# Reading an antibody interface, side chain by side chain

We begin with an antibody Fv, heavy chain (HC) and light chain (LC), modelled against a largely helical, acidic face of a bacterial DM2 domain-containing protein.

Target: MAEVDPSKLADAAIAKEPEVLNLKMSEAFDWSDDKTVVRDAIWDYFMENNNHDTVKTEEAEKPFLDMKDEEVRDFVEKNFKK

Starting design: VH: QVQLQESGPGLVKPSETLSLTCTVSGFSVDARYWHWVRQAPGKGLEWLGVIGGSGSTDYNTPFTSRLTISVDTSKNQFSLKLSSVTAADTAVYYCARELRGSLEHWGQGTLVTVSS VL: EIVLTQSPDFQSVTPKEKVTITCRASQSVRNYLHWYQQKPDQSPKLLIKHASTLQSGIPSRFSGSGSGTDFTLTINSLEAEDAATYYCQQGYSYPWTFGQGTKLEIK

Backbone model:
């Protein structure tokens, strides 16, 4: 990382969304055969936990856009895998 | 691709129970939100209710005493039972899959006629 | 219950013209307002989700706008195949509701 370009640093910092959010569950996790995209599965998880409150669900999902792939994967492994 | 298909009797007598099943392929039924919507001939769309991944349900107000939505995870199906039907319940019944508040995938619909 | 009122109920339209359909909600639904197209004897088909996001496979002549209580579906250059009934639907809170529908016919 020899070159300092503020726009590149800003791009890296602003949230290249984790790629795993755009994979199907079955592509991202070998224990899943679910073809739903990971971000939508996480939405449904929070909809269930928030009594179908759309505002609370949006607020709960929003931090995932700034997570690293590993953090999203850990969350899904802990909460979706049985 | 995801597919939903309604099945059940097309003719039901008044006062009896209308029973329909939606068979789902491409997604697990136990982890998503599944809806029933109907449309009387020549009329608009009417939301009936939803079942979620935990088996939780919400029903439209006019149907709370007559409607049951259930899920069978072993068959990857969800079902509708509407008791004490009248001619006003004659409609095309659709099952549908929710994504983020919209109904992205719909079954083909099945006409149920309530007639003596 | 959130009531959705569409306008107009019916419209007869010449091909190539711009068509505008409105949906007004009785209280805010934020951007959880969706538009469907239904042709005779077919299932509804999602066109626009979350007020303005075009569903995959839907022609770019369809667009949506609005937020809160006032929403618009626009067809910028009507084609004959667009003759259908159009519904708005709110997915903000249960019970979910649909507008009464807008039927478009071709002159």
């Amino acid at each position: 990382m020899a070159e300092v370009d503020p726009s590149k640093l800003a791009d890296a910092a602003i949230a290249k969304e984790p790629e795993v959010l755009n994979l199907k569950m079955s592509e991202a996790f070998d224990w899943s055969d679910d073809k739903t995209v990971v971000r939508d599965a996480i939405w449904d998880y929070f909809m269930e936990n928030n009594n179908h409150d759309t505002v609370k669900t949006e607020e709960a999902e929003k931090p995932f856009l700034d997570m690293k792939d590993e953090e999203v994967r850990d969350f899904v492994e802990k909460n979706f895998k049985k | 691709q995801v597919q939903l298909q309604e099945s059940g009797p097309g003719l039901v007598k008044p006062s009896e129970t209308l029973s329909l099943t939606c068979t789902v392929s491409g997604f697990s039924v136990d982890a998503r939100y599944w809806h029933w919507v109907r449309q009387a001939p020549g009329k608009g769309l009417e939301w009936l209710g939803v079942i979620g991944g935990s088996g939780s349900t919400d029903y439209n107000t006019p149907f709370t005493s007559r409607l049951t939505i259930s899920v069978d995870t072993s068959k990857n199906q969800f079902s509708l039972k509407l008791s004490s039907v009248t001619a006003a319940d004659t409609a095309v019944y659709y099952c549908a899959r929710e994504l983020r508040g919209s109904l992205e995938h719909w079954g083909q619909g099945t006409l149920v006629t309530v007639s003596s | 219950e959130i009531v959705l009122t569409q306008s107009p109920d019916f419209q007869s339209v010449t091909p190539k013209e711009k068509v505008t359909i409105t949906c007004r909600a009785s209280q805010s639904v934020r951007n959880y307002l969706h538009w469907y197209q239904q042709k005779p004897d077919q299932s509804p088909k999602l066109l626009i989700k979350h007020a303005s996001t075009l569903q995959s496979g839907i022609p770019s002549r369809f667009s949506g706008s609005g937020s809160g209580t006032d929403f618009t579906l626009t067809i910028n250059s009507l084609e004959a195949e667009d003759a259908a009934t159009y519904y708005c639907q709110q997915g903000y809170s249960y019970p979910w509701t649909f507008g009464q529908g807008t039927k478009l016919e071709i002159k």

Numbering runs sequentially along each chain. Three arginines meet the target's acids: HC Arg32 pairs with Asp34 and Asp44, HC Arg100 with Asp40 and Glu61, and LC Arg30 with Glu58. Meanwhile, HC Tyr33 rests against target Met47, and LC Tyr32 against target Trp43. Every structure and outcome here is a computed prediction, untested by experiment.

## 1. HC Gly26Asn

Our first mutant puts asparagine at HC Gly26, a CDR-H1 residue that only grazes target Lys35. Predicted binding hardly changes, so we keep the parent sequence, meaning our best design so far. Asparagine remains just as peripheral.

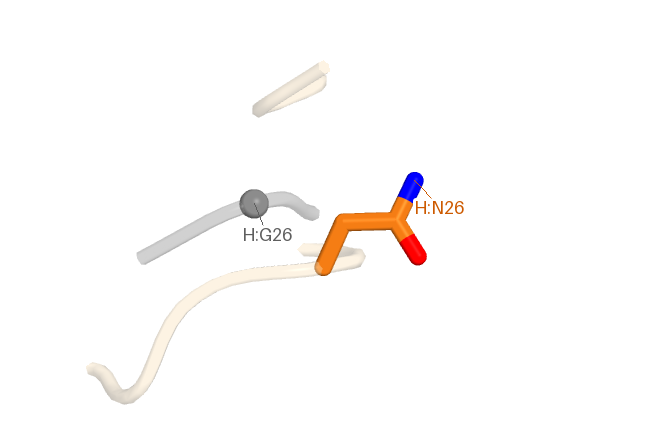
HC Gly26Asn, with no target residue near enough to draw; close-ups show old side chains gray, new ones orange and target residues blue. The close-ups each come from a single predicted structure, whose polar contacts are dashed; the text counts only contacts that most of the models share.

## 2. HC Phe27Gln

Next door, HC Phe27 lies against target Lys35 and Thr36, and we try glutamine. The predicted effect is about neutral, and phenylalanine stays. Glutamine hydrogen-bonds to target Asp34 and Thr36, perhaps compensating for the lost packing.

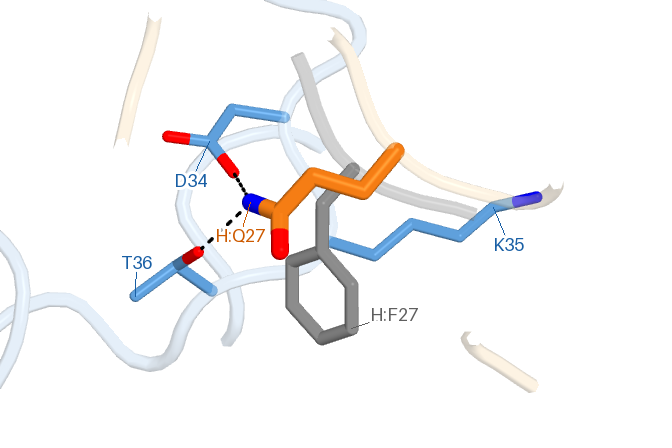
HC Phe27Gln with target Asp34, Lys35 and Thr36.

## 3. LC Tyr92Phe

In CDR-L3, we remove the hydroxyl from LC Tyr92, which brushes target Thr54 and Val55. This is predicted to improve binding, and we carry it forward. Phenylalanine packs against both residues, and its backbone hydrogen-bonds to Thr54. The less polar ring probably settles more easily there.

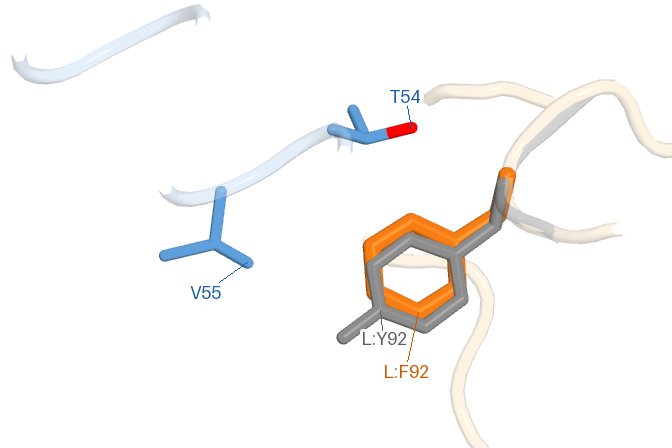
LC Tyr92Phe with target Thr54 and Val55.

## 4. LC Tyr32Leu

LC Tyr32, in CDR-L1, contacts target Trp43, Thr54 and Glu58, hydrogen-bonding to the last. What about leucine? It is expected to reduce affinity sharply, so tyrosine stays. No reliable complex emerges, possibly because a branched side chain cannot replace a flat ring against Trp43.

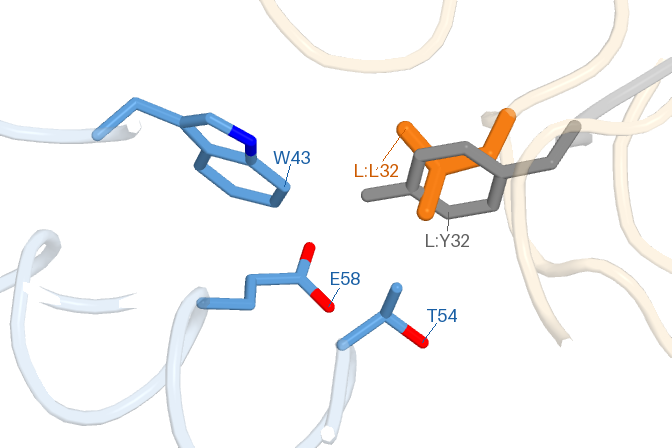
LC Tyr32Leu with target Trp43, Thr54 and Glu58.

## 5. HC Arg32Gln

Now glutamine replaces HC Arg32 in CDR-H1, which pairs with target Asp34 and Asp44 and touches Thr36 and Ala41. Expected affinity is about level, and we retain arginine. Both salt bridges vanish, as do hydrogen bonds from HC Tyr33 and Asp58 to target His52. The contacts don't explain this tolerance.

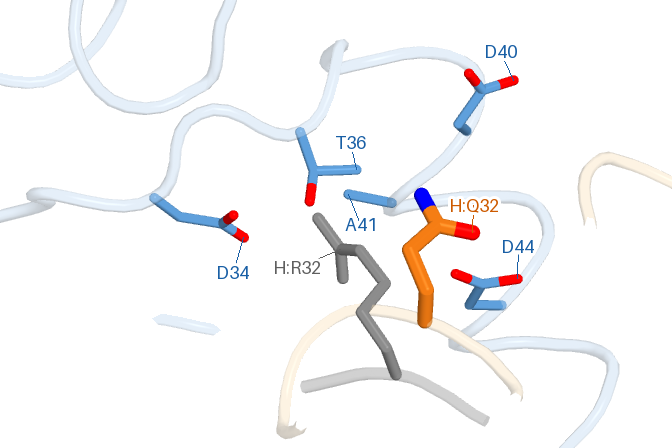
HC Arg32Gln with target Asp34, Thr36, Asp40, Ala41 and Asp44.

## 6. HC Gly52Tyr

In CDR-H2, HC Gly52 scarcely reaches target Glu48, and here it becomes tyrosine. The predicted effect is positive, and tyrosine joins the parent sequence. Its ring leans on Glu48, plausibly filling empty space. Elsewhere, HC Asp30 gains a salt bridge to target Lys82, while hydrogen bonds from HC Tyr33 to target His52 and HC Ser54 to target Glu48 disappear.

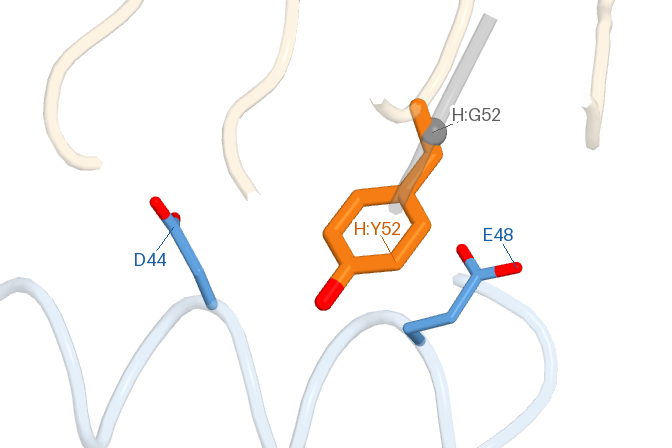
HC Gly52Tyr with target Asp44 and Glu48.

## 7. HC Tyr33His

We try histidine at HC Tyr33, which spans target Asp44, Met47, Glu48 and His52 and hydrogen-bonds to Glu48. The edit is predicted to impair binding and is dropped. Histidine still touches Asp44 and bonds to Glu48, but loses Met47 and His52. Although CDR-H2 picks up contacts, the smaller ring seems to cover too little.

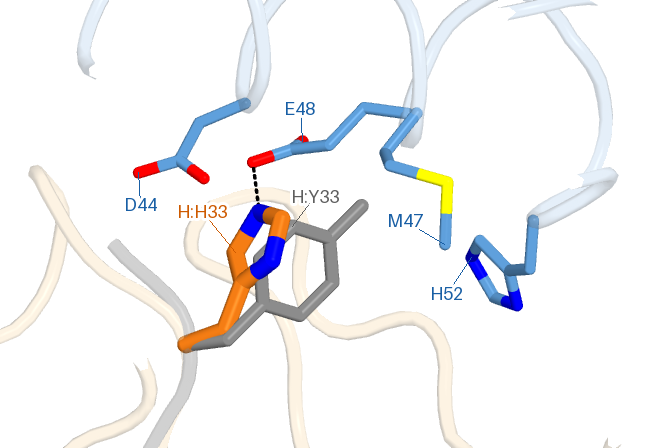
HC Tyr33His with target Asp44, Met47, Glu48 and His52.

## 8. HC Phe27Tyr, Tyr52Phe, Leu99Lys; LC Phe92Met

Here four edits arrive together. HC Phe27 touches target Lys35 and Thr36, HC Tyr52 target Glu48, HC Leu99 target Asp40, and LC Phe92 target Thr54 and Val55. The predicted effect is strongly negative, and we keep none.

HC Tyr27 adds hydrogen bonds to target Thr36, HC Phe52 reaches target His52, and HC Lys99 pairs with target Asp40. But LC Met92 loses packing against target Thr54, HC Asp30 releases target Lys82, and HC Arg32 loses its bonds to target Asp34 and Thr36. Those losses may outweigh the gains, though we cannot blame any one edit.

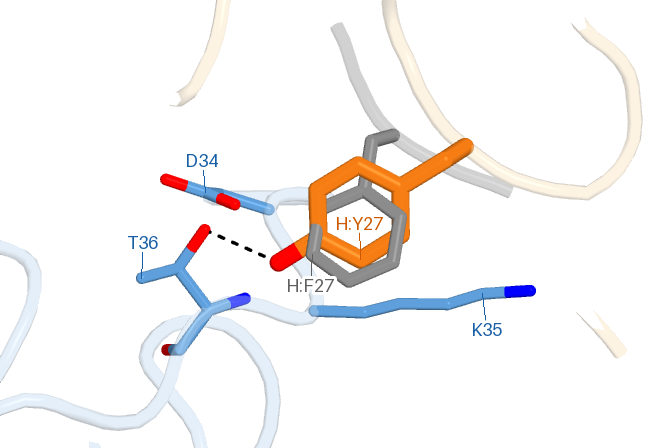
HC Phe27Tyr with target Asp34, Lys35 and Thr36.

## 9. HC Asp30Glu, Tyr52Lys, Leu99Asp, Arg100Lys

This mutant changes HC Asp30, paired with target Lys82, and HC Tyr52, against target Glu48. In CDR-H3, it changes HC Leu99, against target Asp40, and HC Arg100, which contacts target Arg39, Asp40, Trp43 and Glu61. Together the edits are expected to enhance affinity, and all four go forward.

HC Lys52 forms a salt bridge with target Glu48. HC Lys100 keeps the bridges to target Asp40 and Glu61 without crowding the positive Arg39, and HC Arg32 switches from target Asp34 to Asp40. Better charge matching may explain the gain. Yet HC Glu30 has no steady partner and HC Asp99 sits near the like-charged target Asp40, so credit belongs only to the set.

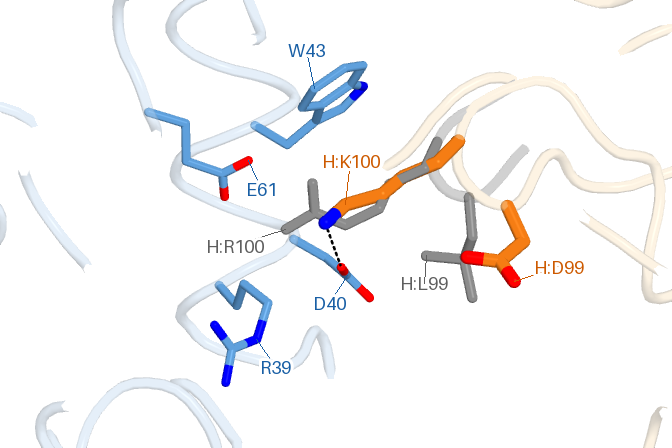
HC Arg100Lys and Leu99Asp with target Arg39, Asp40, Trp43 and Glu61.

## 10. HC Phe27Val, Ala31Arg, Tyr33Leu; LC Tyr32Arg

These edits reach across the site: HC Phe27 and Ala31 lie by target Thr36, HC Tyr33 covers target Met47, Glu48 and His52, and LC Tyr32 meets target Trp43. The combination is predicted to impair binding severely and is set aside. It yields no dependable placement; removing three aromatic rings is a plausible cause.

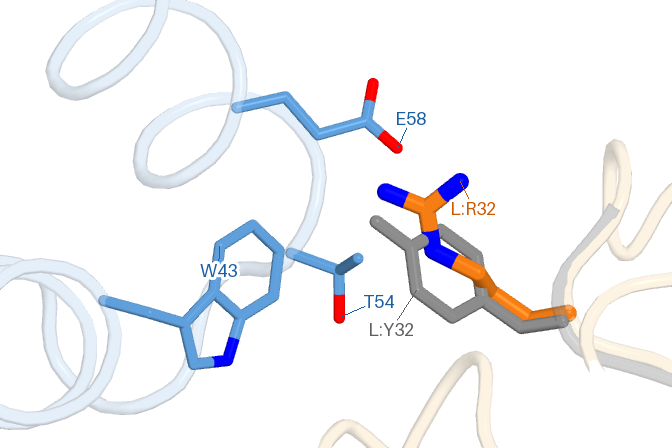
LC Tyr32Arg overlaid on the parent's pose, with target Trp43, Thr54 and Glu58.

## 11. HC Arg32Lys

HC Arg32 now touches target Thr36 and bridges Asp40 and Asp44. Suppose we substitute lysine. The predicted effect is large and negative, so arginine stays. With no trustworthy pose, we can only infer that arginine's broad tip suits the paired acids. Remember that glutamine is tolerated in an earlier parent sequence, so any need for arginine seems to depend on context.

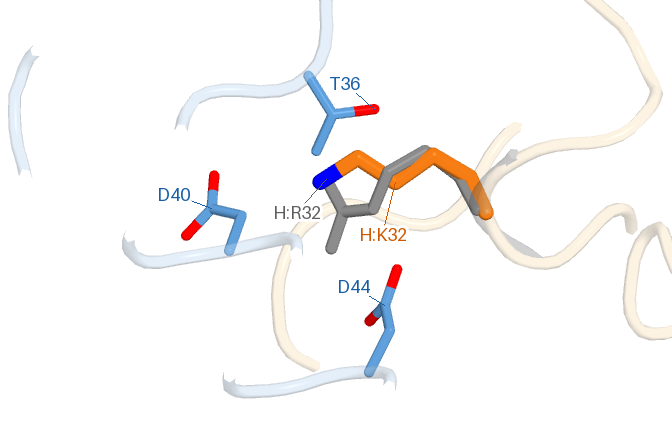
HC Arg32Lys overlaid on the parent's pose, with target Thr36, Asp40 and Asp44.

## 12. HC Asp58Asn

Next we neutralize HC Asp58, a CDR-H2 residue that skims target His52. Asparagine is expected to reduce affinity greatly, and we leave it behind. The binding geometry becomes uncertain, which so faint a contact doesn't explain.

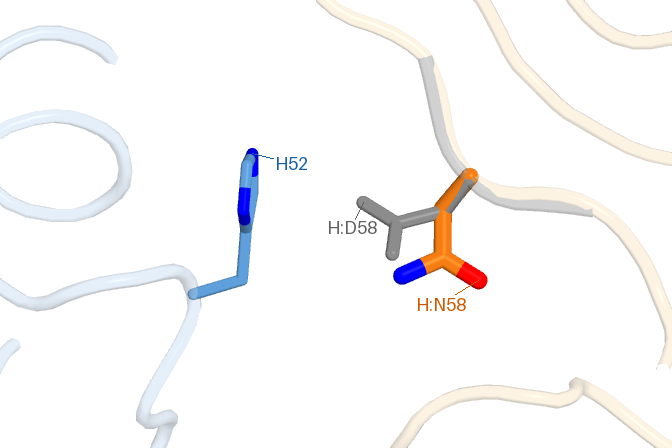
HC Asp58Asn overlaid on the parent's pose, with target His52.

## 13. HC Ser56Gln

Nearby, HC Ser56, in glancing contact with target Glu48, becomes glutamine. This is predicted to impair binding heavily, and serine stays. The mutant cannot be placed with confidence. Perhaps the longer side chain crowds the loop, but the contacts don't tell us.

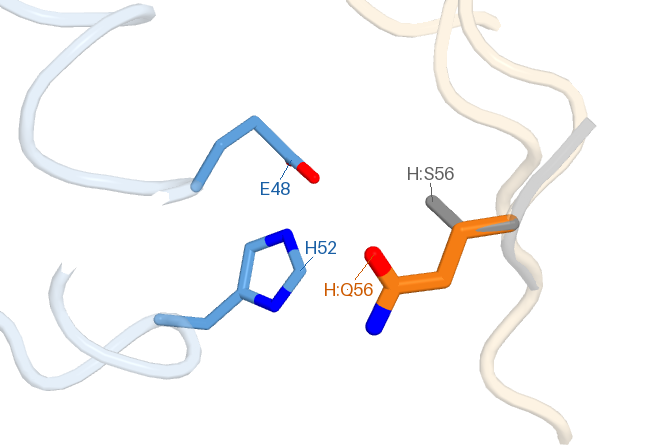
HC Ser56Gln overlaid on the parent's pose, with target Glu48 and His52.

## 14. HC Arg32Thr, Asp99His; LC Arg30Leu, Tyr32Ser

Before these edits, HC Arg32 bridges target Asp40 and Asp44, HC Asp99 sits near that same Asp40, and LC Arg30 and Tyr32 both engage target Glu58. The predicted effect is steeply negative, and the parent sequence stands. No convincing complex appears. Losing salt bridges and a ring probably outweighs any relief of repulsion.

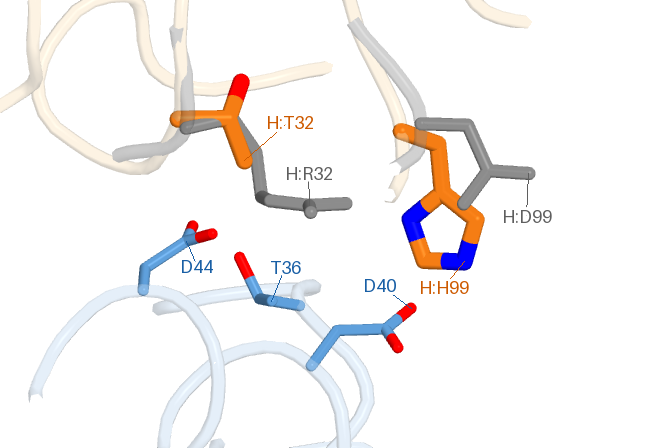
HC Arg32Thr and Asp99His overlaid on the parent's pose, with target Thr36, Asp40 and Asp44.

## 15. HC Ala31Gly, Arg32Lys, Lys52Tyr; LC Tyr32Trp

Of the residues changed here, HC Ala31 grazes target Asp34 and Thr36, HC Arg32 bridges target Asp40 and Asp44, HC Lys52 pairs with target Glu48, and LC Tyr32 meets target Trp43. This mutant is expected to reduce affinity substantially and goes no further.

LC Trp32 preserves tyrosine's contacts. However, HC Lys32 bridges only target Asp44, HC Tyr52 offers target Glu48 packing without charge, and HC Lys100 lets go of target Asp40. The thinner charge network is a likely cause.

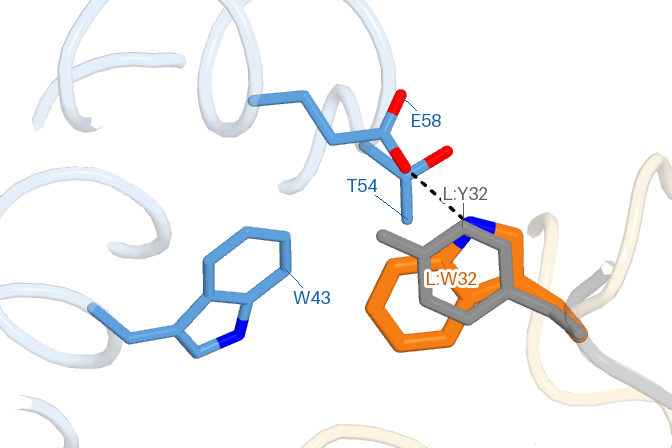
LC Tyr32Trp with target Trp43, Thr54 and Glu58.

## 16. HC Arg32His, Tyr33His, Lys100Glu; LC Tyr32Ser

Now we change both salt-bridge partners of target Asp40, HC Arg32 and Lys100, along with the tyrosines covering target Met47 and Trp43. The set is predicted to impair binding drastically, and we discard it. Its pose is unresolved, but the edits shrink aromatic surface and probably point a glutamate at target acids.

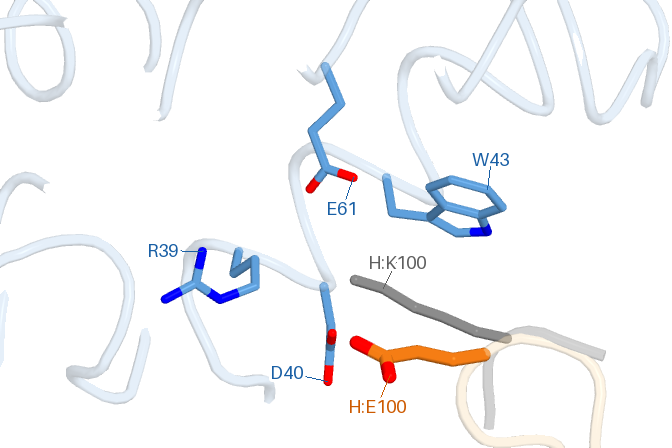
HC Lys100Glu overlaid on the parent's pose, with target Arg39, Asp40, Trp43 and Glu61.

## 17. LC Tyr32Phe

What if LC Tyr32 loses only its hydroxyl, which bonds to target Glu58? Predicted binding is essentially unchanged, and tyrosine remains. Phenylalanine gives up that bond but still packs against target Trp43, Thr54 and Glu58. Set beside leucine, this suggests the ring is what matters.

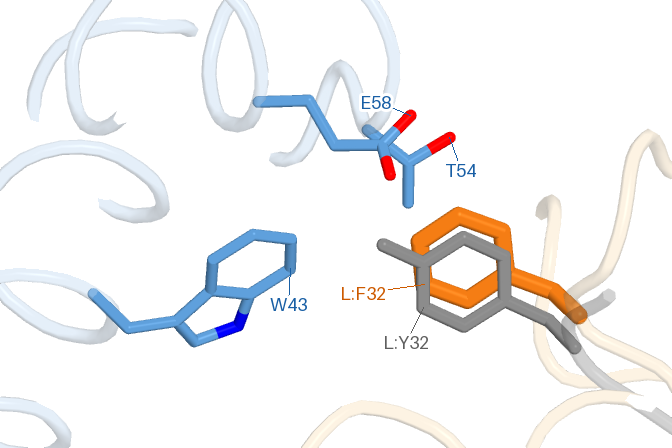
LC Tyr32Phe with target Trp43, Thr54 and Glu58.

## 18. HC Lys100Ala

We trim HC Lys100, which lies against target Trp43 and bridges Asp40 and Glu61, to alanine. The edit is expected to reduce affinity sharply, so lysine stays. No reliable arrangement emerges, presumably because alanine supplies neither reach nor charge.

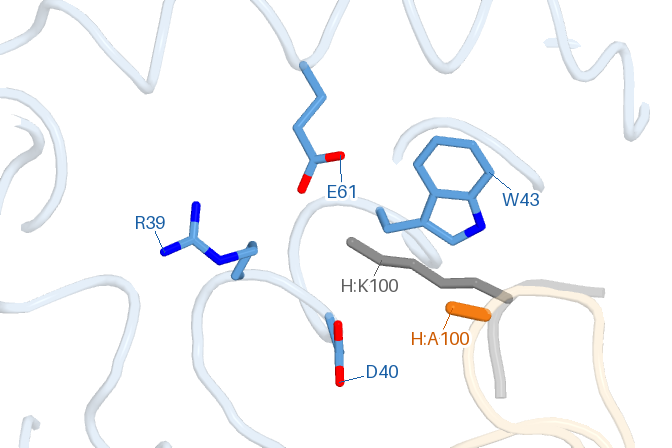
HC Lys100Ala overlaid on the parent's pose, with target Arg39, Asp40, Trp43 and Glu61.

## What this target wants

Our best design is mutant 9, predicted to bind far better than the start, with a confidently modelled interface. It carries LC Tyr92Phe and HC Asp30Glu, Gly52Lys, Leu99Asp and Arg100Lys.

Final design: VH: QVQLQESGPGLVKPSETLSLTCTVSGFSVEARYWHWVRQAPGKGLEWLGVIKGSGSTDYNTPFTSRLTISVDTSKNQFSLKLSSVTAADTAVYYCAREDKGSLEHWGQGTLVTVSS VL: EIVLTQSPDFQSVTPKEKVTITCRASQSVRNYLHWYQQKPDQSPKLLIKHASTLQSGIPSRFSGSGSGTDFTLTINSLEAEDAATYYCQQGFSYPWTFGQGTKLEIK

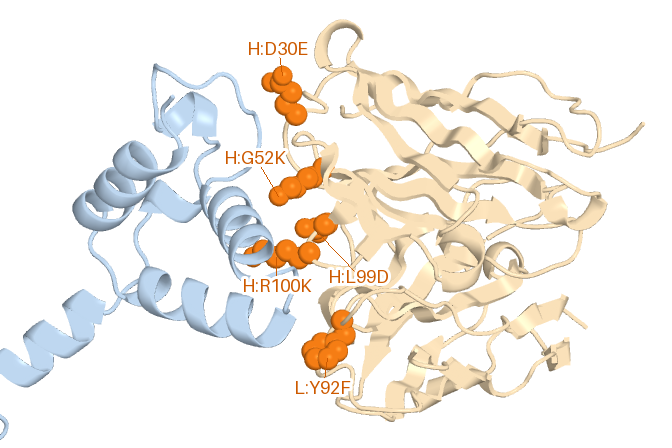
The final complex, target pale blue and binder pale orange, with side chains that differ from the start as orange spheres.

The predictions favor long, positive side chains facing the target's acids: HC Arg32 at Asp40 and Asp44, HC Lys100 at Asp40 and Glu61, and HC Lys52 at Glu48, where tyrosine also beats glycine. LC Arg30 at target Glu58 fits this pattern, though neither it nor HC Lys52 is tested alone.

They also favor aromatic rings: HC Tyr33 over target Met47 and His52, tyrosine or phenylalanine at LC 32 against target Trp43, and LC Phe92 against target Thr54 and Val55.

They argue against shrinking those rings, stripping HC 100 of its positive side chain or, in the final setting, making even the modest HC edits Arg32Lys, Ser56Gln and Asp58Asn. In these models, the target wants an intact network of charges around well-packed rings.